Side-chain changes in a nanobody against a VRR-NUC domain protein

The starting design is a nanobody that sits with all three CDR loops against a VRR-NUC domain-containing protein from Actinomycetes. The structures and binding outcomes described here are computed predictions, not measurements.

Target sequence: MSAWVRRNTAVESDVEKHLLAACRQAGFLCLKFTSPARSGVPDRALITKAATVFVELKRPGQTPRRQQEEMQKKMRRAGAVVANASTVAEVEALVDELVSFNENCPTLHETGLGS

Starting nanobody sequence: EVQLVESGGGLVQAGDSLRLSCTASGRTGSIFATAWFRQAPGKEREFVSVIRKLDGFTDYADSVRGRFSISADSAKNTVYLQMNSLKPEDTAVYYCAVTQNGYTVNIYRSSEYDHWGQGTQVTVSS

Computed backbone of the complex, before any changes:
Amino acid sequence: MSAWVRRNTAVESDVEKHLLAACRQAGFLCLKFTSPARSGVPDRALITKAATVFVELKRPGQTPRRQQEEMQKKMRRAGAVVANASTVAEVEALVDELVSFNENCPTLHETGLGS
Amino acid sequence: EVQLVESGGGLVQAGDSLRLSCTASGRTGSIFATAWFRQAPGKEREFVSVIRKLDGFTDYADSVRGRFSISADSAKNTVYLQMNSLKPEDTAVYYCAVTQNGYTVNIYRSSEYDHWGQGTQVTVSS
């Protein structure tokens, strides 16, 4: 018996659960991201050794609200990576790309060079 | 190590189109952003367009916005620059460049880019 086995069609919940699981499998932090002074920030910050990616989670077919679009635009202009994901497949692709990025990033050897 | 090979340059007339390709080989899984820069004779190298791999963000210099389009084919490790409605002022050597630093903040600055292609000449006659 398992309390976590709630397989429903609440798509946003399923996408978020998959993101959390994929990040745990990869060894990435997937933190809830909030900004009390600013609205429209992405739901999650994915922290990895090679990059930090903010992720907005959507139901399939939904687009970002205007307030979210404006905040994402500001964040990208400031240099942040902001991804949107609305399906399990999109979450898997994002995490797979981050895994590949971390495995291949040459700057992760700096501790071996400088020490 | 990453190697970049540009192709698709040439001599064309004003109003024509060209598509440049930038194919990456080697340690391509760590590419964070791919950008096109250009340098006309006697001028500073200038930003043209960029695509970021992790979120697909694209941007363009104002002088080419609406005429040029950047895209990627991840399966082929290739980034394309479609150049439409070419003008004599687009004449330059075009370079592709990549950064492998996932914390690059200013993707518009050439100094942020680690690896560069050899360049491909685009010449637009009137």
């Amino acid at each position: 018996m398992s309390a976590w086995v709630r397989r429903n069609t609440a798509v946003e919940s399923d996408v978020e659960k998959h993101l959390l699981a994929a990040c745990r499998q990869a060894g990435f932090l997937c933190l809830k991201f909030t900004s009390p002074a600013r609205s429209g920030v992405p739901d999650r910050a994915l922290i990895t050794k090679a990059a930090t990616v903010f992720v907005e989670l959507k139901r399939p077919g939904q687009t970002p609200r205007r307030q979210q679009e404006e905040m994402q635009k500001k964040m990208r202009r400031a240099g942040a990576v902001v991804a949107n994901a609305s399906t399990v497949a999109e979450v898997e692709a994002l995490v797979d790309e981050l895994v590949s990025f971390n495995e291949n990033c040459p700057t992760l050897h700096e501790t071996g060079l400088g020490s | 190590e990453v190697q970049l090979v540009e192709s698709g340059g040439g001599l064309v007339q004003a109003g024509d189109s060209l598509r440049l390709s930038c194919t990456a080989s080697g340690r391509t899984g760590s590419i964070f952003a791919t950008a096109w820069f250009r340098q006309a004779p006697g001028k500073e190298r200038e930003f043209v367009s960029v695509i970021r791999k992790l979120d697909g963000f694209t941007d363009y210099a104002d002088s080419v916005r609406g005429r040029f389009s950047i895209s990627a084919d991840s399966a082929k490790n290739t980034v394309y620059l479609q150049m439409n409605s070419l003008k004599p002022e687009d004449t330059a050597v075009y370079y592709c460049a990549v950064t492998q630093n996932g914390y690059t903040v200013n993707i518009y600055r050439s100094s942020e880019y680690d690896h560069w292609g050899q360049g491909t000449q685009v010449t637009v006659s009137s």

Residues are numbered sequentially along each chain, not by an antibody scheme. CDR1 lies along a target helix, with R27 and S30 against its N104 and F32 between its V81 and F101. In CDR2, R52 and D55 hydrogen bond to the target backbone at A80 and V82, K53 and D55 form salt bridges with target E97 and R76, and L54 and F57 add nonpolar contact. In CDR3, Q100 touches target P106 and Y103 lies across target residues from T48 to T52. Each round alters the template, meaning the best design so far, and is compared with it.

Round 1 makes F57Y in CDR2, where the phenylalanine rests against the target's helical R76. Predicted affinity is essentially unchanged, and the template stays. The tyrosine meets R76 in the same way, which suggests that the ring provides the contact and the hydroxyl adds little.

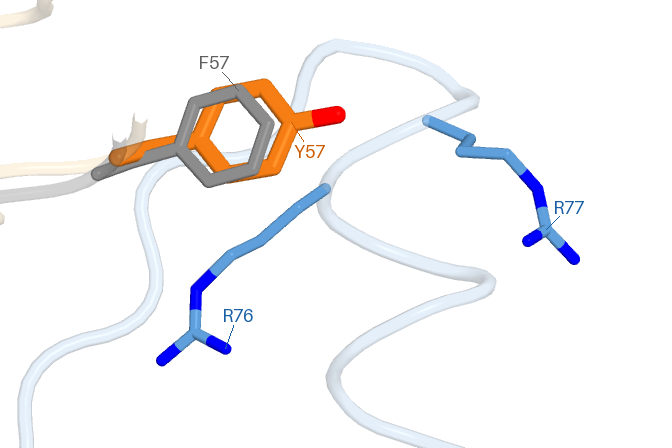
F57Y near target R76 and R77, with the old side chain in gray, the new one in orange and target residues in blue. Only one of the repeated predictions is pictured each time, with dashes for its possible hydrogen bonds; the discussion ignores those that don't recur across predictions.

Round 2 tests D55N. This CDR2 aspartate pairs with target R76, lies against the V81 to A83 strand and hydrogen bonds to the backbone of V82. Predicted affinity falls sharply, and the change is dropped. The model cannot place the variant with confidence. Asparagine has nearly the same shape but no charge, so loss of the salt bridge is the likely cause.

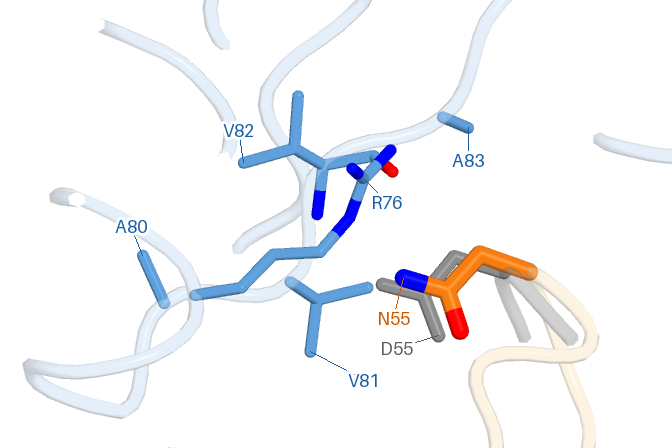
D55N laid onto the template's pose, with target R76 and A80 to A83.

Round 3 introduces K53R in CDR2, at the lysine that forms a salt bridge with target E97. Predicted affinity rises, and the variant becomes the template. Arginine keeps the bridge and also reaches target F101 on the same helix, while binder Y103 gains contacts with target K49, A51 and T52. The broader arginine tip may help by meeting both an acid and an aromatic ring.

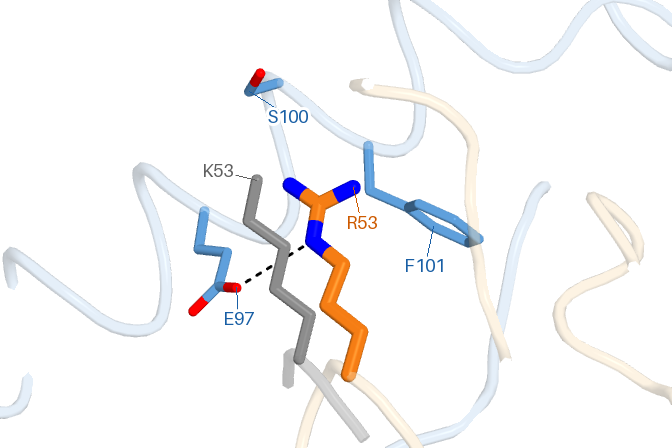
K53R beside target E97, S100 and F101.

Round 4 combines G29L+D59E. The CDR1 glycine only grazes target S100, F101 and N104, and the CDR2 aspartate forms a salt bridge with target R77 in the current template. The pair raises predicted affinity, and both changes are carried forward. L29 settles against target N104, whereas E59 makes no lasting contact here. Added surface at position 29 is a plausible explanation, but the two changes cannot be credited separately.

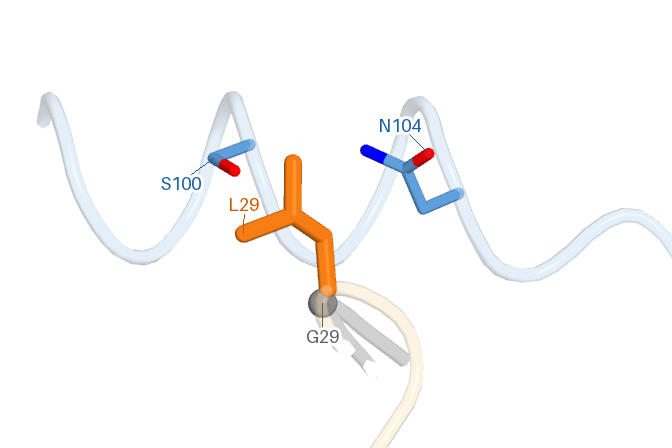
G29L next to target S100 and N104.

Round 5 makes S30L, replacing a small CDR1 residue that touches target N104. Predicted affinity falls, so the serine stays. Leucine keeps that contact and extends to target C105. The extra contact brings no benefit, perhaps because a bulky side chain fits poorly where the target helix ends.

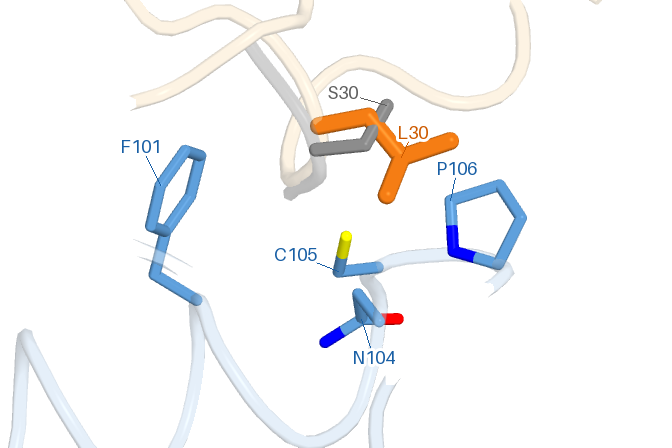
S30L with target F101, N104, C105 and P106.

In round 6 the change is L54T, at a CDR2 leucine that lies against target L98 and F101. The result is a steep fall in predicted affinity, and the template is retained. No reliable binding position emerges for the variant. Threonine is shorter and more polar, and probably leaves this hydrophobic patch poorly covered.

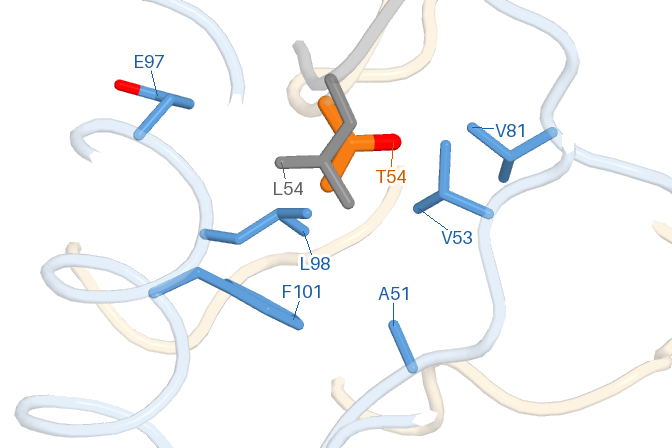
L54T among target A51, V53, V81, E97, L98 and F101.

Round 7 returns to the phenylalanine against target R76 with F57W. Predicted affinity drops a long way, and the change is discarded. Tryptophan still touches R76, but binder Y103 no longer lies against target T52. Since tyrosine is tolerated, the larger double ring may be shifting how the nanobody sits.

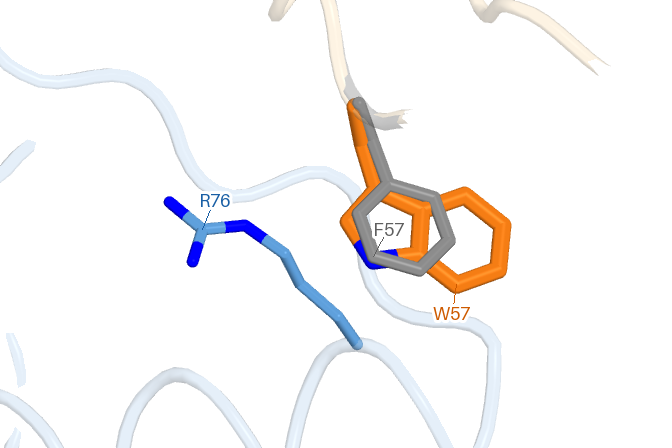
F57W against target R76.

Round 8 applies R53K, restoring lysine where the arginine bridges to target E97 and touches F101. Predicted affinity holds about level, and the template keeps its arginine. The lysine only brushes E97, while binder S30 picks up contact with target F101. This tempers round 3: the advantage of arginine seems to depend on the rest of the design, which now includes L29 and E59.

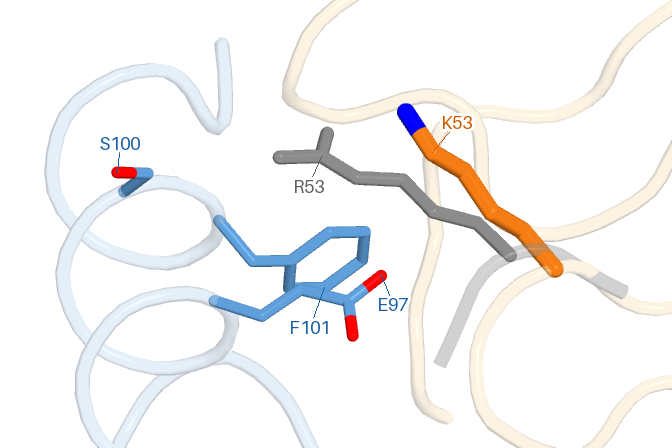
R53K beside target E97, S100 and F101.

Round 9 pairs L29S+Y103N. The leucine rests on target N104. The CDR3 tyrosine covers target A50, A51 and T52, and hydrogen bonds to T52 and to the backbone of T48 and A51. Together the changes lower predicted affinity, and neither is kept. S29 forms a hydrogen bond to target N104, but N103 barely reaches the K49 to T52 stretch. Losing the tyrosine's contacts is a likely cost, although the serine may contribute too.

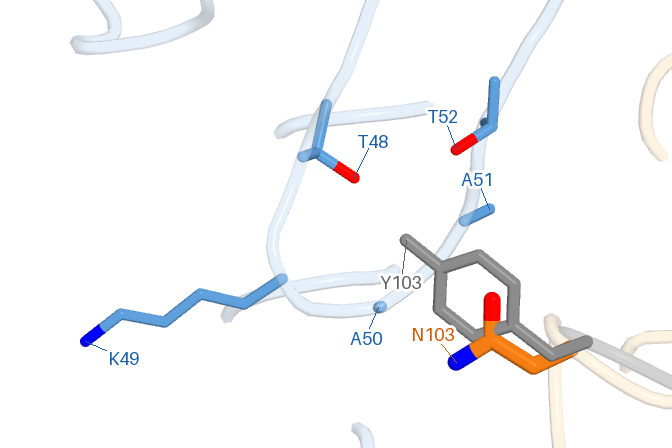
Y103N with target residues T48 to T52.

Round 10 tries G102R in CDR3, where the glycine makes only faint contact with target A50, A51 and F101. Predicted affinity falls heavily, leaving the template as it is. Arginine hydrogen bonds to the target backbone at K49, A50 and P106 and touches A50, F101 and C105. However, neighbouring binder Y103 loses its backbone hydrogen bonds to target T48 and A51 and its contact with A50. The new side chain appears to gain its contacts by displacing more useful ones.

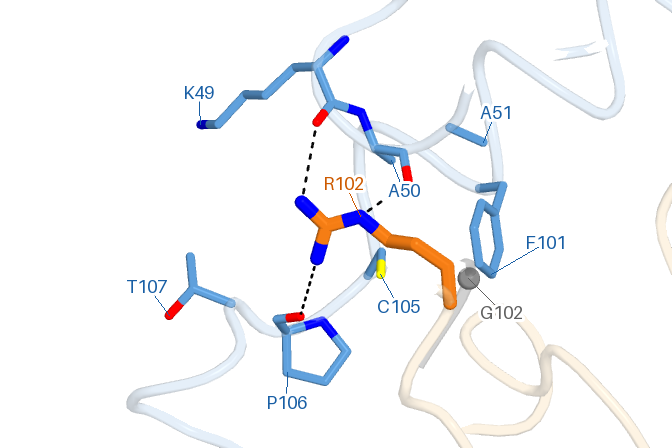
G102R among target K49, A50, A51, F101, C105, P106 and T107.

Round 11 makes L29F at the CDR1 leucine beside target N104. Predicted affinity falls, and leucine is retained. The phenylalanine also meets N104, but binder Y103 loses both its hydrogen bond and its close contact with target T52. The rigid ring finds no new partner and may nudge the nanobody enough to loosen CDR3.

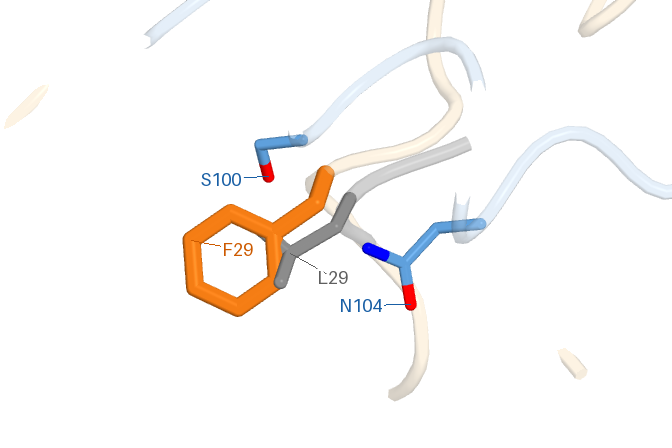
L29F next to target S100 and N104.

Round 12 tests V105L, at a CDR3 valine that only skims target A78 and G79. This lowers predicted affinity and is not adopted. Leucine is just as loosely associated with the same two residues, so the contacts do not explain the result.

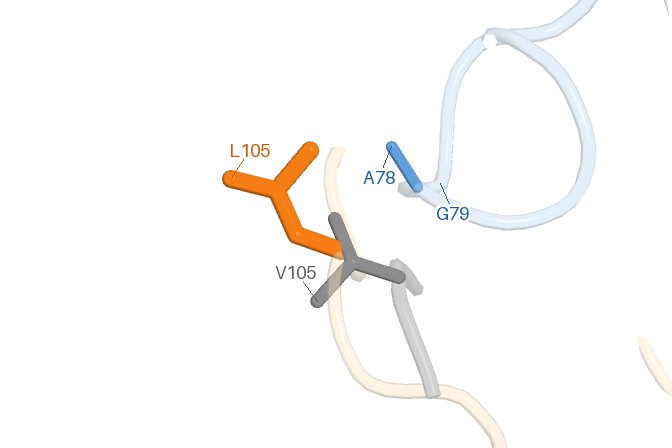
V105L near target A78 and G79.

Round 13 introduces L54F at the leucine against target L98 and F101. Predicted affinity rises, and this variant takes over as the template. The phenylalanine keeps both contacts and adds target V53, V81 and E97, while binder R27 gains contact with target N104. The ring seems to fill a largely hydrophobic hollow between the target's strands and helix, consistent with the poor showing of the smaller threonine.

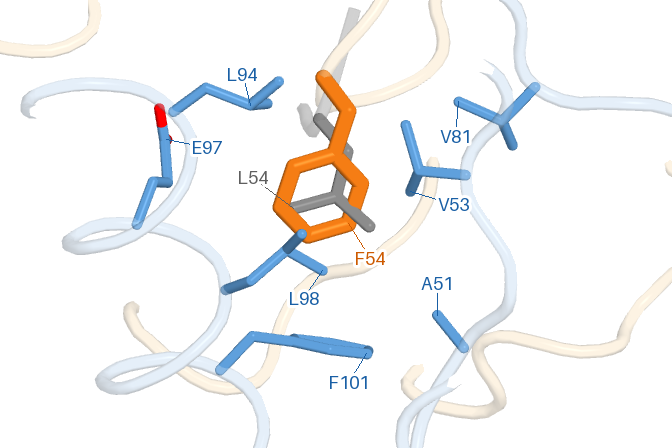
L54F among target A51, V53, V81, L94, E97, L98 and F101.

Round 14 makes S30D at the serine touching target N104. Predicted affinity goes down, and the template stands. Aspartate contacts target F101, N104, C105 and P106, but binder R27 no longer lies against N104. As with leucine, a larger residue touches more and fares worse, suggesting limited room. The charge also has no positive partner among these target residues.

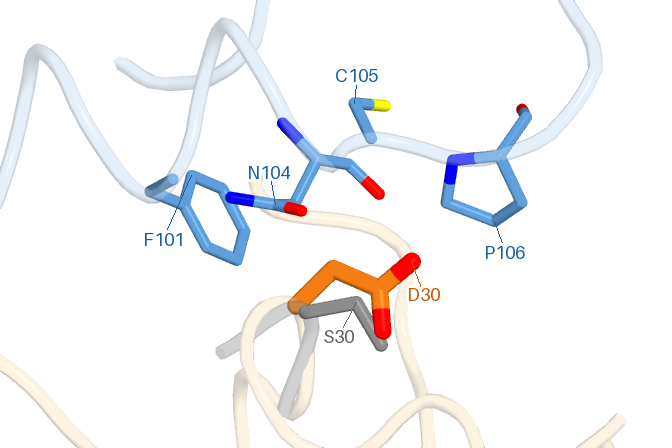
S30D with target F101, N104, C105 and P106.

Round 15 tries F57I, where the ring now lies against both R76 and R77 of the target. A large fall in predicted affinity follows, and the phenylalanine stays. Isoleucine touches only R76. Elsewhere, binder R53 loses contact with target F101, and binder Y103 loses its hydrogen bond to target T52. A flat, six-membered ring probably suits these arginines better than either a branched chain or tryptophan's larger face.

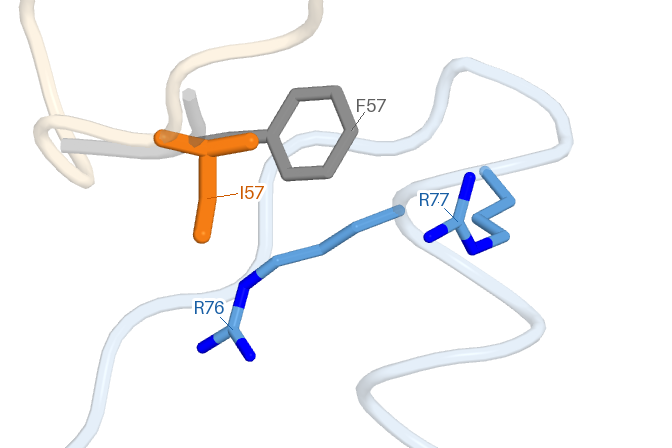
F57I near target R76 and R77.

Round 16 tests D55E at the aspartate that bridges to target R76, touches V81 and V82 and bonds to the V82 backbone. Predicted affinity falls steeply, and the change is set aside. The variant's placement on the target is uncertain. Glutamate preserves the charge but is one carbon longer, so the site appears to need the reach of aspartate as well as its charge.

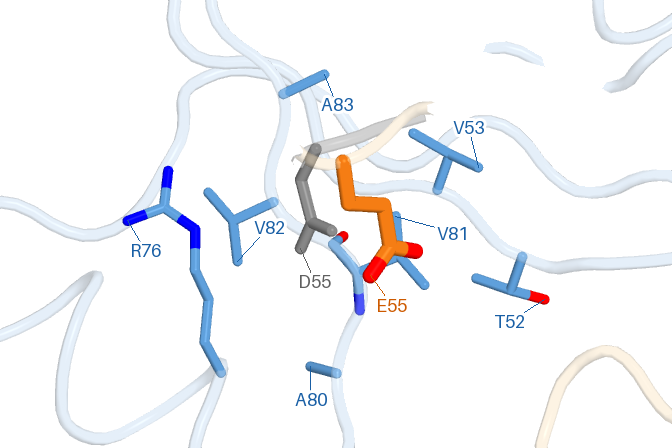
D55E laid onto the template's pose, with target T52, V53, R76 and A80 to A83.

Round 17 makes R27L in CDR1, where the arginine lies against target N104 and hydrogen bonds to its backbone. Predicted affinity is much lower, and the template is unchanged. Leucine has no consistent target contact. Binder L29 and S30 also lose N104, and binder R53 loses target F101, although binder I31 and F54 gain target F101 and L94, respectively. The arginine probably holds CDR1 against the end of the helix through a hydrogen bond that leucine cannot supply.

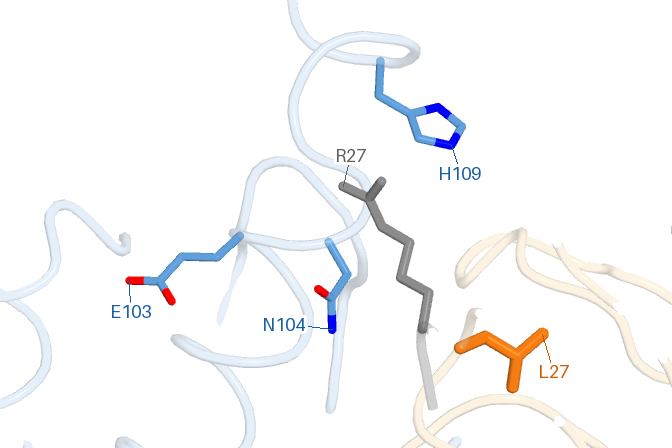
R27L with target E103, N104 and H109.

Round 18 combines R27T+D55Y, replacing the arginine bonded to the target's N104 backbone and the aspartate bonded to its R76 and V82. Predicted affinity falls sharply, and neither change is kept. The model finds no dependable arrangement for the complex. Other changes at each position are costly on their own, so either or both could be responsible.

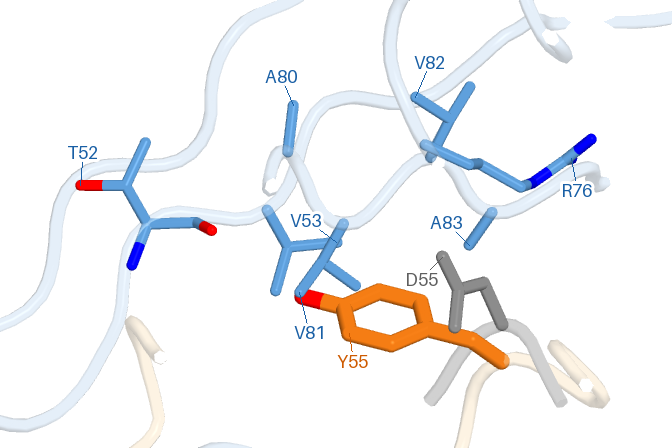
D55Y laid onto the template's pose, with target T52, V53, R76 and A80 to A83.

The best design is the round 13 template, which carries G29L+K53R+L54F+D59E. Its predicted affinity is far above that of the start, and its interface is modelled with confidence. In this complex E59 does form a salt bridge with target R77, a contact absent in round 4, although the like charge of binder framework residue R65 also lies near R77.

Final nanobody sequence: EVQLVESGGGLVQAGDSLRLSCTASGRTLSIFATAWFRQAPGKEREFVSVIRRFDGFTEYADSVRGRFSISADSAKNTVYLQMNSLKPEDTAVYYCAVTQNGYTVNIYRSSEYDHWGQGTQVTVSS

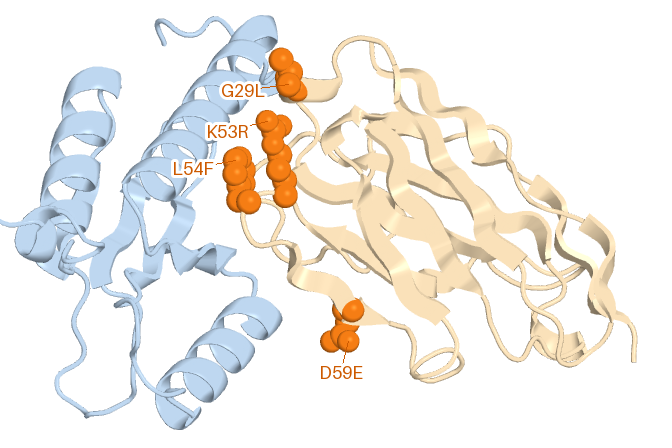
The whole final complex, with the target in pale blue, the binder in pale orange and side chains that differ from the start as orange spheres.

The predictions favor a binder anchored through CDR2. Position 55 calls for aspartate, joining target R76 to the V82 backbone. Position 54 does best with a large hydrophobic side chain, phenylalanine among those tried, against target V53, V81, L98 and F101. Position 57 suits phenylalanine or tyrosine against target R76. Position 53 takes a positive residue facing target E97, with arginine ahead of lysine in only one of two comparisons.

On either side, the predictions favor arginine at 27 and a small serine at 30, both against target N104, and glycine at 102, leaving Y103 room to bond along the target's T48 to T52 stretch. The support for Y103, L29 and E59 is less direct, because it comes mainly from paired changes. They disfavor removing the charge or adding length at 55, a small polar residue at 54, tryptophan or isoleucine at 57, leucine at 27 or 105, phenylalanine at 29, and extra bulk at 30 or 102. On this target, added contacts tend to raise predicted affinity only when the existing anchors stay in place.